# Tuning a nanobody against the putative nuclease YajD

The target is YajD, a putative HNH nuclease from Hymenobacter; the sequence used here may be just one domain of the protein. The site spans helical segments, neighboring loops and a little strand, mixing small hydrophobic side chains with polar and charged ones.

Target sequence: MPSLPKPVRRPWQPTPQKREYQQHAARSPEYGTARWQKARVAQLARQPCCAACTAVGRTTPATVADHIQPVRLGGDFWDPANHQSLCRPCHQRKSASERAQ

Starting nanobody (VHH): QVQLQESGGGLVQAGGSLRLSCAASGRTSSIWMMGWFRQAPGKEREFVAAIMWSNGVAYDADSVKGRFAISRDNAKNTVYLQMNSLKPEDTAVYYCAALRAPSNGFNWENWDYWGQGTQVTVSS

Structure prediction before any mutation:
């Protein structure tokens, strides 16, 4: 028996006229997909320690799969070569620096 | 693919300051991090400071924290190490290094590119 296509999500829609919506950089919708969750798990398994900490001789567990080049700045979302594992503090520092760009 | 040239080393009295420069040439768009390491006579090479090339986020070793500051100038493909409050224990050959990509391994001594080194001597 065929299943229906996943319903179009309507109970909440971003609308073009919302001032806060238009002023925020929208997060890429790919982050909410099963494909991304699989990619995140694979990245954290491939690099279980924070890459930035590792480069400087420290061992810190990673908890974030991060885009080396931000997608907003033209980085490829899906290419594993554009992924790295970071701990929360390193990711927060990188994100703060990239907001100034 | 990437060549690194250090400059700015020399002799300085304890408490003094010195600024090292490292100019990168070649395929510099492939650099993920640049950094400084040092090796004193009879000791192993050790990490000093590093900076992410794209965003300027900096890291430093505990032994130099608050005294040394790494910075970059992307237009000149150059990183700097500002060394203040120098101590005789900072005497070493300082090496610039570059790393192309985050690695899977715990192996900071195997950064991809290295300069020839510049001597820093801190007299008491």
């Amino acid at each position: 028996m065929p299943s229906l296509p996943k319903p179009v999500r309507r109970p909440w829609q971003p609308t073009p006229q919302k001032r806060e919506y238009q002023q925020h950089a929208a997060r890429s919708p790919e982050y909410g997909t099963a494909r991304w969750q699989k990619a995140r798990v694979a990245q954290l398994a491939r690099q279980p320690c924070c890459a930035a900490c590792t480069a400087v001789g420290r061992t810190t567990p990673a908890t974030v799969a991060d885009h080396i080049q931000p997608v907003r700045l033209g980085g490829d979302f899906w290419d594993p070569a554009n992924h790295q594992s970071l701990c929360r503090p390193c990711h927060q520092r990188k994100s703060a620096s990239e907001r100034a760009q | 693919q990437v060549q690194l040239q250090e400059s700015g080393g020399g002799l300085v009295q304890a408490g003094g300051s010195l600024r090292l420069s490292c100019a990168a040439s070649g395929r510099t768009s492939s650099i993920w991090m640049m950094g400084w390491f040092r090796q004193a006579p009879g000791k192993e090479r050790e990490f000093v400071a590093a900076i992410m090339w794209s965003n300027g986020v900096a890291y430093d070793a505990d032994s130099v924290k608050g005294r040394f500051a790494i910075s970059r100038d992307n237009a000149k493909n150059t990183v700097y190490l500002q060394m203040n409050s120098l101590k005789p224990e900072d005497t070493a050959v300082y090496y610039c290094a570059a790393l192309r990509a985050p690695s899977n391994g715990f192996n900071w001594e195997n950064w991809d590119y290295w300069g020839q080194g510049t001597q820093v001597t801190v007299s008491s």

Numbering runs sequentially along each chain, not by an antibody scheme. All structures, and all verdicts on whether binding improves, worsens or holds, come from computation rather than measurement.

At the start, the binder's CDR1 meets target A51, A55 and Q84. CDR2 lies along target C90, R93 and S97, CDR3 reaches from target Q47 to I68, and the framework touches target V56 and R58. Each variant is built on and compared with the parent, the best design up to that point.

## Variant 1: M33F

Binder M33, in CDR1, only grazes target A55 and V56. What happens when it becomes phenylalanine?

Prediction: The variant is a far poorer predicted binder, so M33 stays. No reliable binding pose emerges. A rigid ring may not fit where a flexible methionine can bend around the target helix.

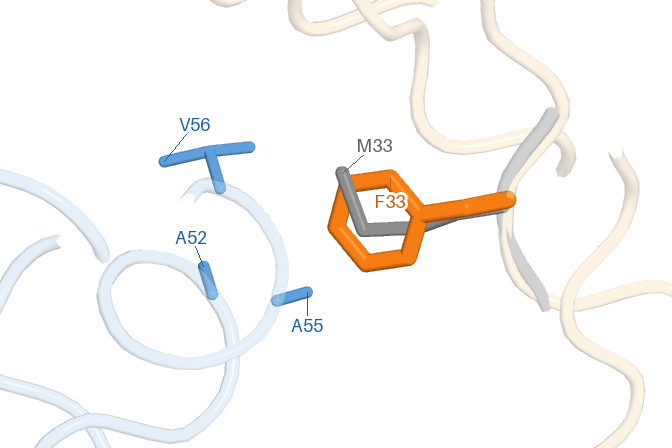
M33F laid onto the parent's pose near target A52, A55 and V56, with the old side chain gray, the new one orange and target residues blue. These views use one predicted model apiece and draw its polar contacts as dashes; some don't hold up in repeat predictions, and the text doesn't count them.

## Variant 2: G105R

Binder G105, in CDR3, makes only faint contact with target T54. How does a long, charged arginine fare here?

Prediction: G105R is predicted to boost binding and is carried forward. Arginine also just brushes T54, but binder N104 now packs against target Q47, while binder S103 loses its backbone hydrogen bond to that residue. The benefit may come from reshaping the loop, since arginine is less free to twist than glycine.

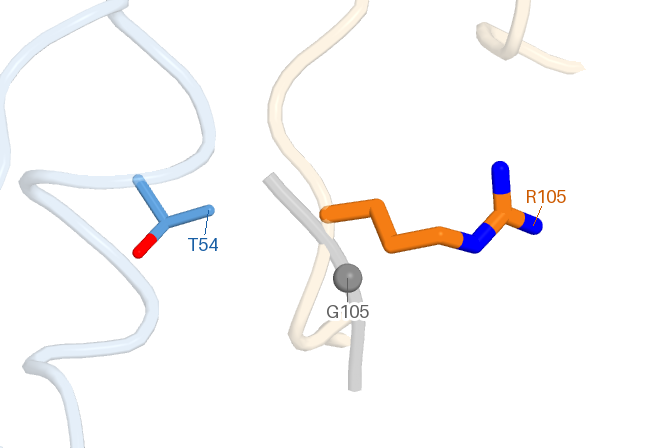
G105R beside target T54.

## Variant 3: M33F

In the current parent, binder M33 rests against target A55. What does phenylalanine do in this setting?

Prediction: Predicted affinity again falls steeply, with no dependable pose, and methionine is retained. The space beside this helix seems ill suited to a ring with either version of CDR3.

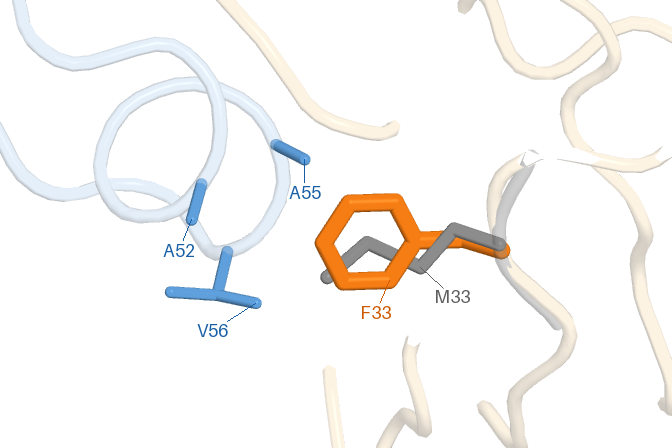
M33F laid onto the parent's pose near target A52, A55 and V56.

## Variant 4: W111Y

Binder W111, in CDR3, lies against target A55. What follows from swapping it for a smaller aromatic, tyrosine?

Prediction: The calculation strongly disfavors the swap, which yields no trustworthy pose and is dropped. In the starting design, W111 also hydrogen-bonds to the backbone of target A55. Tyrosine probably cannot reproduce the indole's combination of a broad face and a well-placed NH donor.

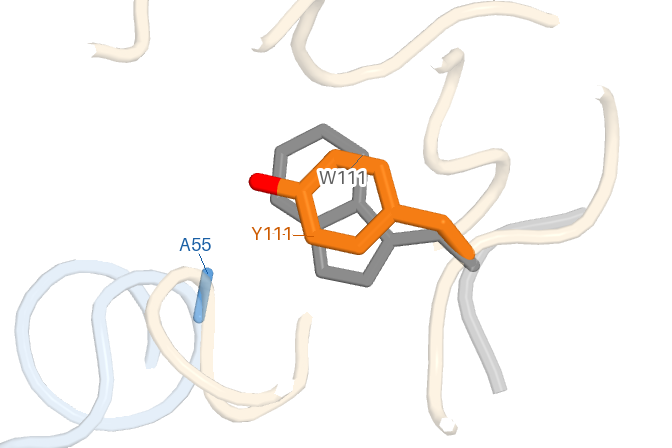
W111Y laid onto the parent's pose beside target A55.

## Variant 5: W32Q/N55L

Binder W32, in CDR1, covers target A51 and A55 and hydrogen-bonds to Q84. Binder N55, in CDR2, bonds through its backbone to target S97. What do glutamine at 32 and leucine at 55 do together?

Prediction: The pair is predicted to be very harmful, and the parent stands. No convincing pose is found. Glutamine gives up an aromatic packing surface, and leucine brings hydrophobic bulk to a polar patch, but either or both could be responsible.

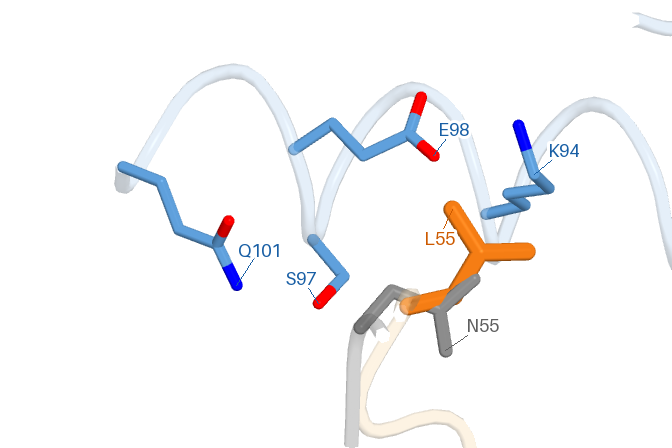
N55L laid onto the parent's pose near target K94, S97, E98 and Q101.

## Variant 6: F106N

Binder F106, in CDR3, sits against target T54 and G57. How does trading its ring for a small polar asparagine turn out?

Prediction: Predicted affinity rises, and this variant becomes the parent. N106 itself hardly reaches T54, but binder P102 gains a backbone hydrogen bond to target Q47, and binder N104 packs against target C49. Removing the ring may let the rest of CDR3 settle more comfortably.

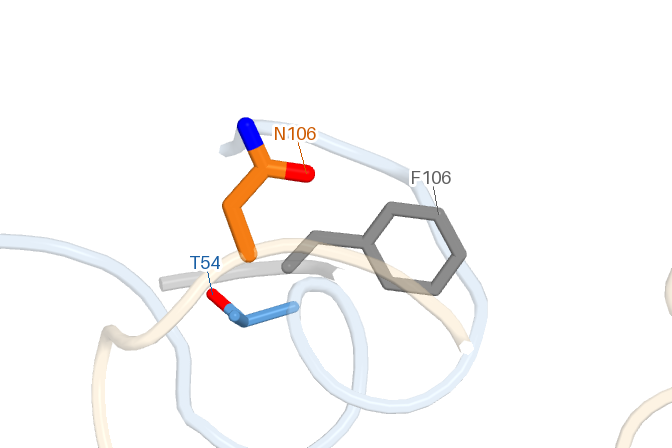
F106N beside target T54, with the old binder laid onto the new pose.

## Variant 7: Y59I

Binder Y59, in CDR2, spans target A52, V56 and C90. What is the effect of isoleucine on this hydrophobic patch?

Prediction: Y59I is predicted to diminish binding greatly and is not kept. Isoleucine holds A52 and V56 but misses C90. Binder M33 and V57 pick up packing on target A52 and K94, respectively, yet binder P102 loses target Q47 and Q84, and binder N104 loses a hydrogen bond to the target C49 backbone. A short, branched side chain apparently cannot bridge the patch as a ring does.

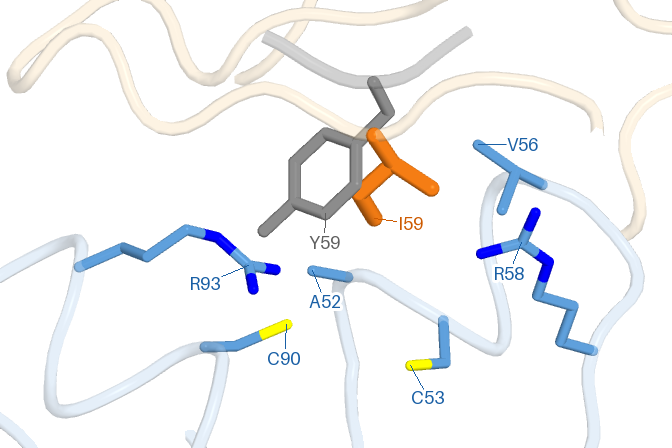
Y59I among target A52, V56, R58, C90 and R93.

## Variant 8: R105F

Binder R105 has only a glancing contact with target T54. What if phenylalanine takes its place?

Prediction: Predicted affinity drops sharply and no credible pose remains, so arginine stays. The old contact is too light to explain this. One possibility is that this loop position is exposed and accepts glycine or a flexible, charged side chain more readily than a hydrophobic ring.

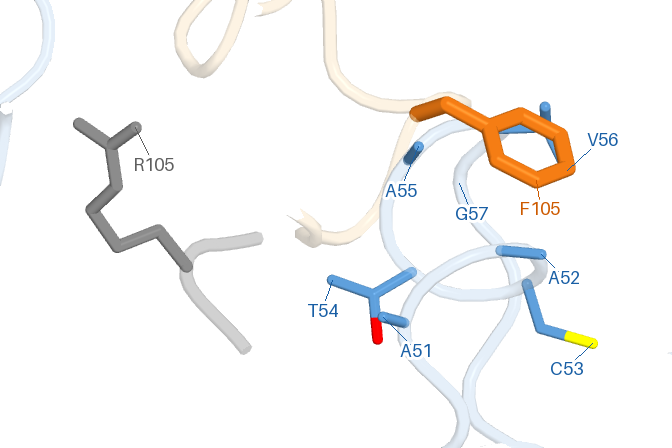
R105F laid onto the parent's pose near target residues A51 through G57.

## Variant 9: L99I

Binder L99, near the start of CDR3, packs against target A55. How does its isomer, isoleucine, compare?

Prediction: The variant is a poorer predicted binder and is set aside. I99 has no consistent contact with the target. Branching closer to the backbone probably puts its bulk in the wrong place to meet the small alanine.

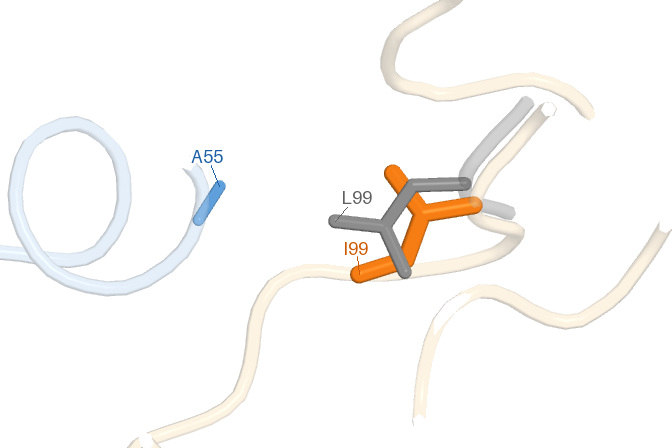
L99I beside target A55.

## Variant 10: W32Y/N55A

Binder W32 still contacts target A51, A55 and Q84, and the backbone of binder N55 still bonds to target S97. What do tyrosine at 32 and alanine at 55 do together?

Prediction: The calculation favors this pair, and both mutations enter the parent. Y32 keeps a hydrogen bond to Q84 and now packs against target I68 and Q84. Binder A55 keeps the S97 bond, which needs no side chain, and joins binder M52 and V57 in packing against target K94. Binder N104 loses its contacts with target C49.

Tyrosine may suit a partly polar surface, while alanine may let CDR2 approach the lysine's hydrocarbon stem. Neither mutation can be credited alone.

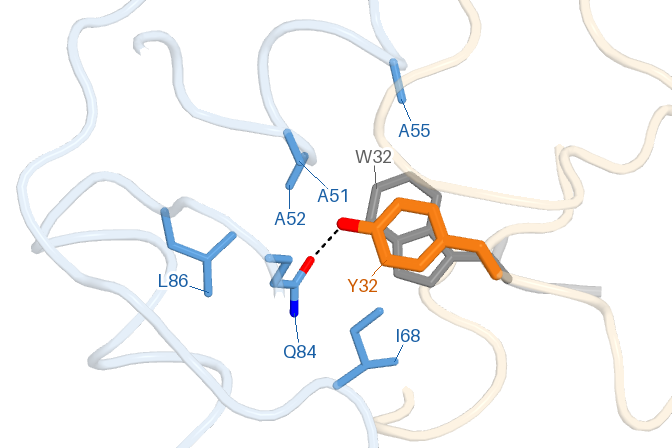
W32Y near target A51, A55, I68, Q84 and L86.

## Variant 11: V57M/P102S

Binder V57, in CDR2, lies on target R93 and K94. Binder P102, in CDR3, nestles against target A51, I68 and Q84. What results from methionine at 57 and serine at 102?

Prediction: Together they are predicted to diminish binding severely, and neither is kept. M57 retains both contacts, but S102 has no lasting one. The pose moves, with binder S54 bonding to the target I68 backbone and binder L99 packing on target A55. Losing proline's rigidity and nonpolar ring is a plausible cause, though methionine may contribute.

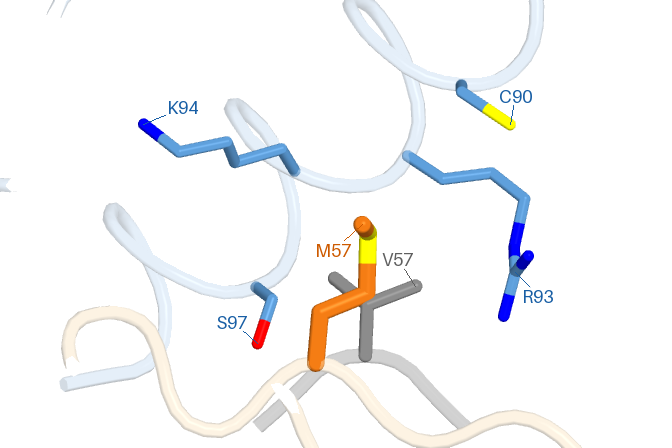
V57M near target C90, R93, K94 and S97.

## Variant 12: A58T

Binder A58, in CDR2, hydrogen-bonds through its backbone to target R93. What does threonine change?

Prediction: A58T is predicted to be harmless but offers no clear gain, so the parent keeps alanine. The bond persists, and binder L99 packs against target A55. A contact made by the backbone probably leaves some freedom in the side chain.

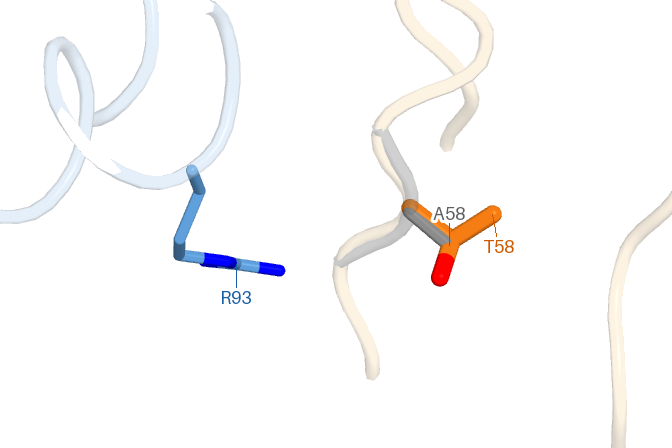
A58T beside target R93.

## Variant 13: Y32R/S54T

Binder Y32 packs against target I68 and Q84 and hydrogen-bonds to Q84. Binder S54, in CDR2, hydrogen-bonds to target Q69 in this parent. How do arginine at 32 and threonine at 54 fare?

Prediction: Predicted affinity falls, and the parent is unchanged. R32 keeps I68 but loses Q84, while T54 bonds through its backbone to target Q101 instead of reaching Q69. The binder repositions: its W108 meets target R46 and Q47, and its P102 leaves I68. The result fits a preference for an aromatic at 32, although threonine's share is unknown.

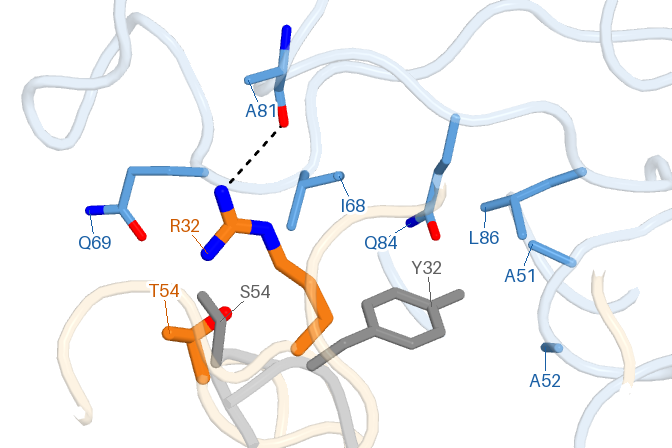
Y32R/S54T with target A51, I68, Q69, Q84 and L86.

## Variant 14: W111Y

In this parent, binder W111 both packs against target A55 and hydrogen-bonds to its backbone. How does tyrosine fare now?

Prediction: Once more the variant is a much poorer predicted binder without a reliable pose, and tryptophan stays. The same result in two parents suggests that the indole's particular shape and donor position matter.

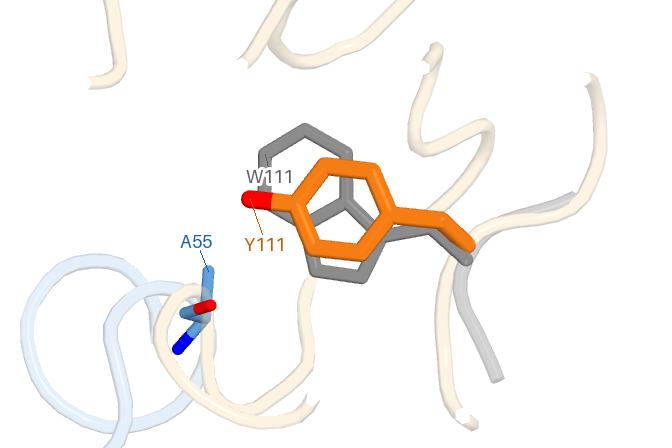
W111Y laid onto the parent's pose next to target A55.

## Variant 15: N110A

Binder N110, in CDR3, makes no sustained contact with the target. What does trimming it to alanine do?

Prediction: N110A is predicted to be helpful and joins the parent. Alanine makes no sustained contact either, so the contacts do not explain the gain. An indirect effect on the loop next to binder W111 is conceivable.

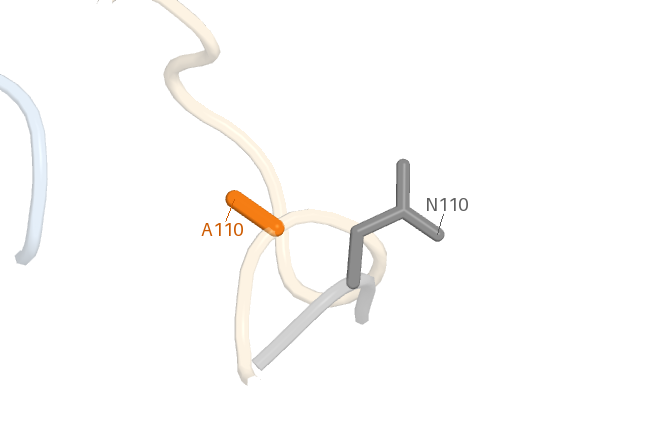
N110A, with no target residue close enough to be drawn.

## Variant 16: Y59F

Binder Y59 rests on target A52, V56 and C90. What happens when phenylalanine removes its hydroxyl?

Prediction: Predicted affinity is essentially unchanged, and tyrosine is retained. F59 keeps all three partners. Taken with Y59I, this suggests that the ring does the work and the hydroxyl is dispensable.

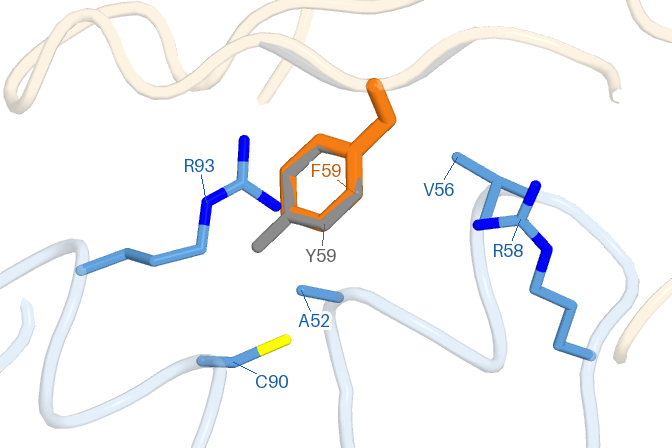
Y59F among target A52, V56, R58, C90 and R93.

## The resulting design

The best design carries W32Y/N55A/G105R/F106N/N110A. It is a far better predicted binder than the starting nanobody, and its interface is modelled with confidence.

Final sequence: QVQLQESGGGLVQAGGSLRLSCAASGRTSSIYMMGWFRQAPGKEREFVAAIMWSAGVAYDADSVKGRFAISRDNAKNTVYLQMNSLKPEDTAVYYCAALRAPSNRNNWEAWDYWGQGTQVTVSS

In this model, binder N106 packs against target T54 and G57 and hydrogen-bonds to T59. Binder N104 rests on target Q47 and bonds to the R46 backbone, while framework D62 forms a salt bridge with target R58.

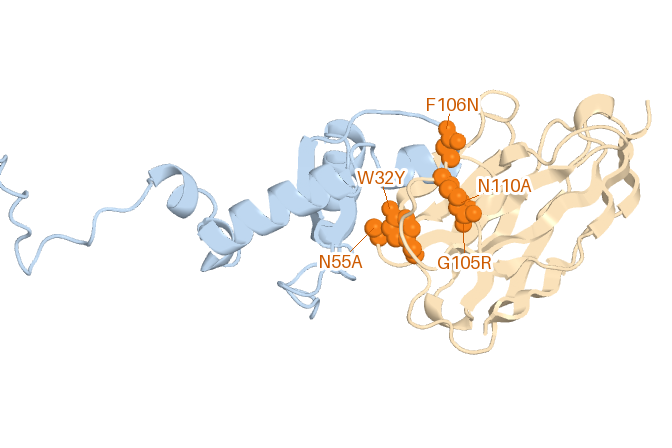
The whole final complex, with the target pale blue, the binder pale orange and side chains that differ from the start as orange spheres.

## What this target wants from a binder

The predictions favor closely fitted nonpolar side chains around target A51, A52, A55 and V56. That means tryptophan at binder 111 to pack and donate a hydrogen bond, tyrosine or phenylalanine at 59 to reach target C90, methionine at 33 and leucine at 99. Toward target I68 and Q84, they favor an aromatic at binder 32 and proline at 102, though that evidence comes from paired mutations.

Along target R93, K94 and S97, the favored designs use CDR2 backbone hydrogen bonds and modest side chains: alanine at binder 55, valine at 57, and alanine or threonine at 58. In CDR3, the calculation prefers arginine at 105, asparagine at 106 and alanine at 110, perhaps for their effects on loop shape.

The predictions argue against phenylalanine at binder 33, 105 or 106, isoleucine at 59 or 99, tyrosine at 111, and the pairs W32Q/N55L, V57M/P102S and Y32R/S54T. Aromatic rings are favored where they fit a specific patch, rather than as a general way to add contact.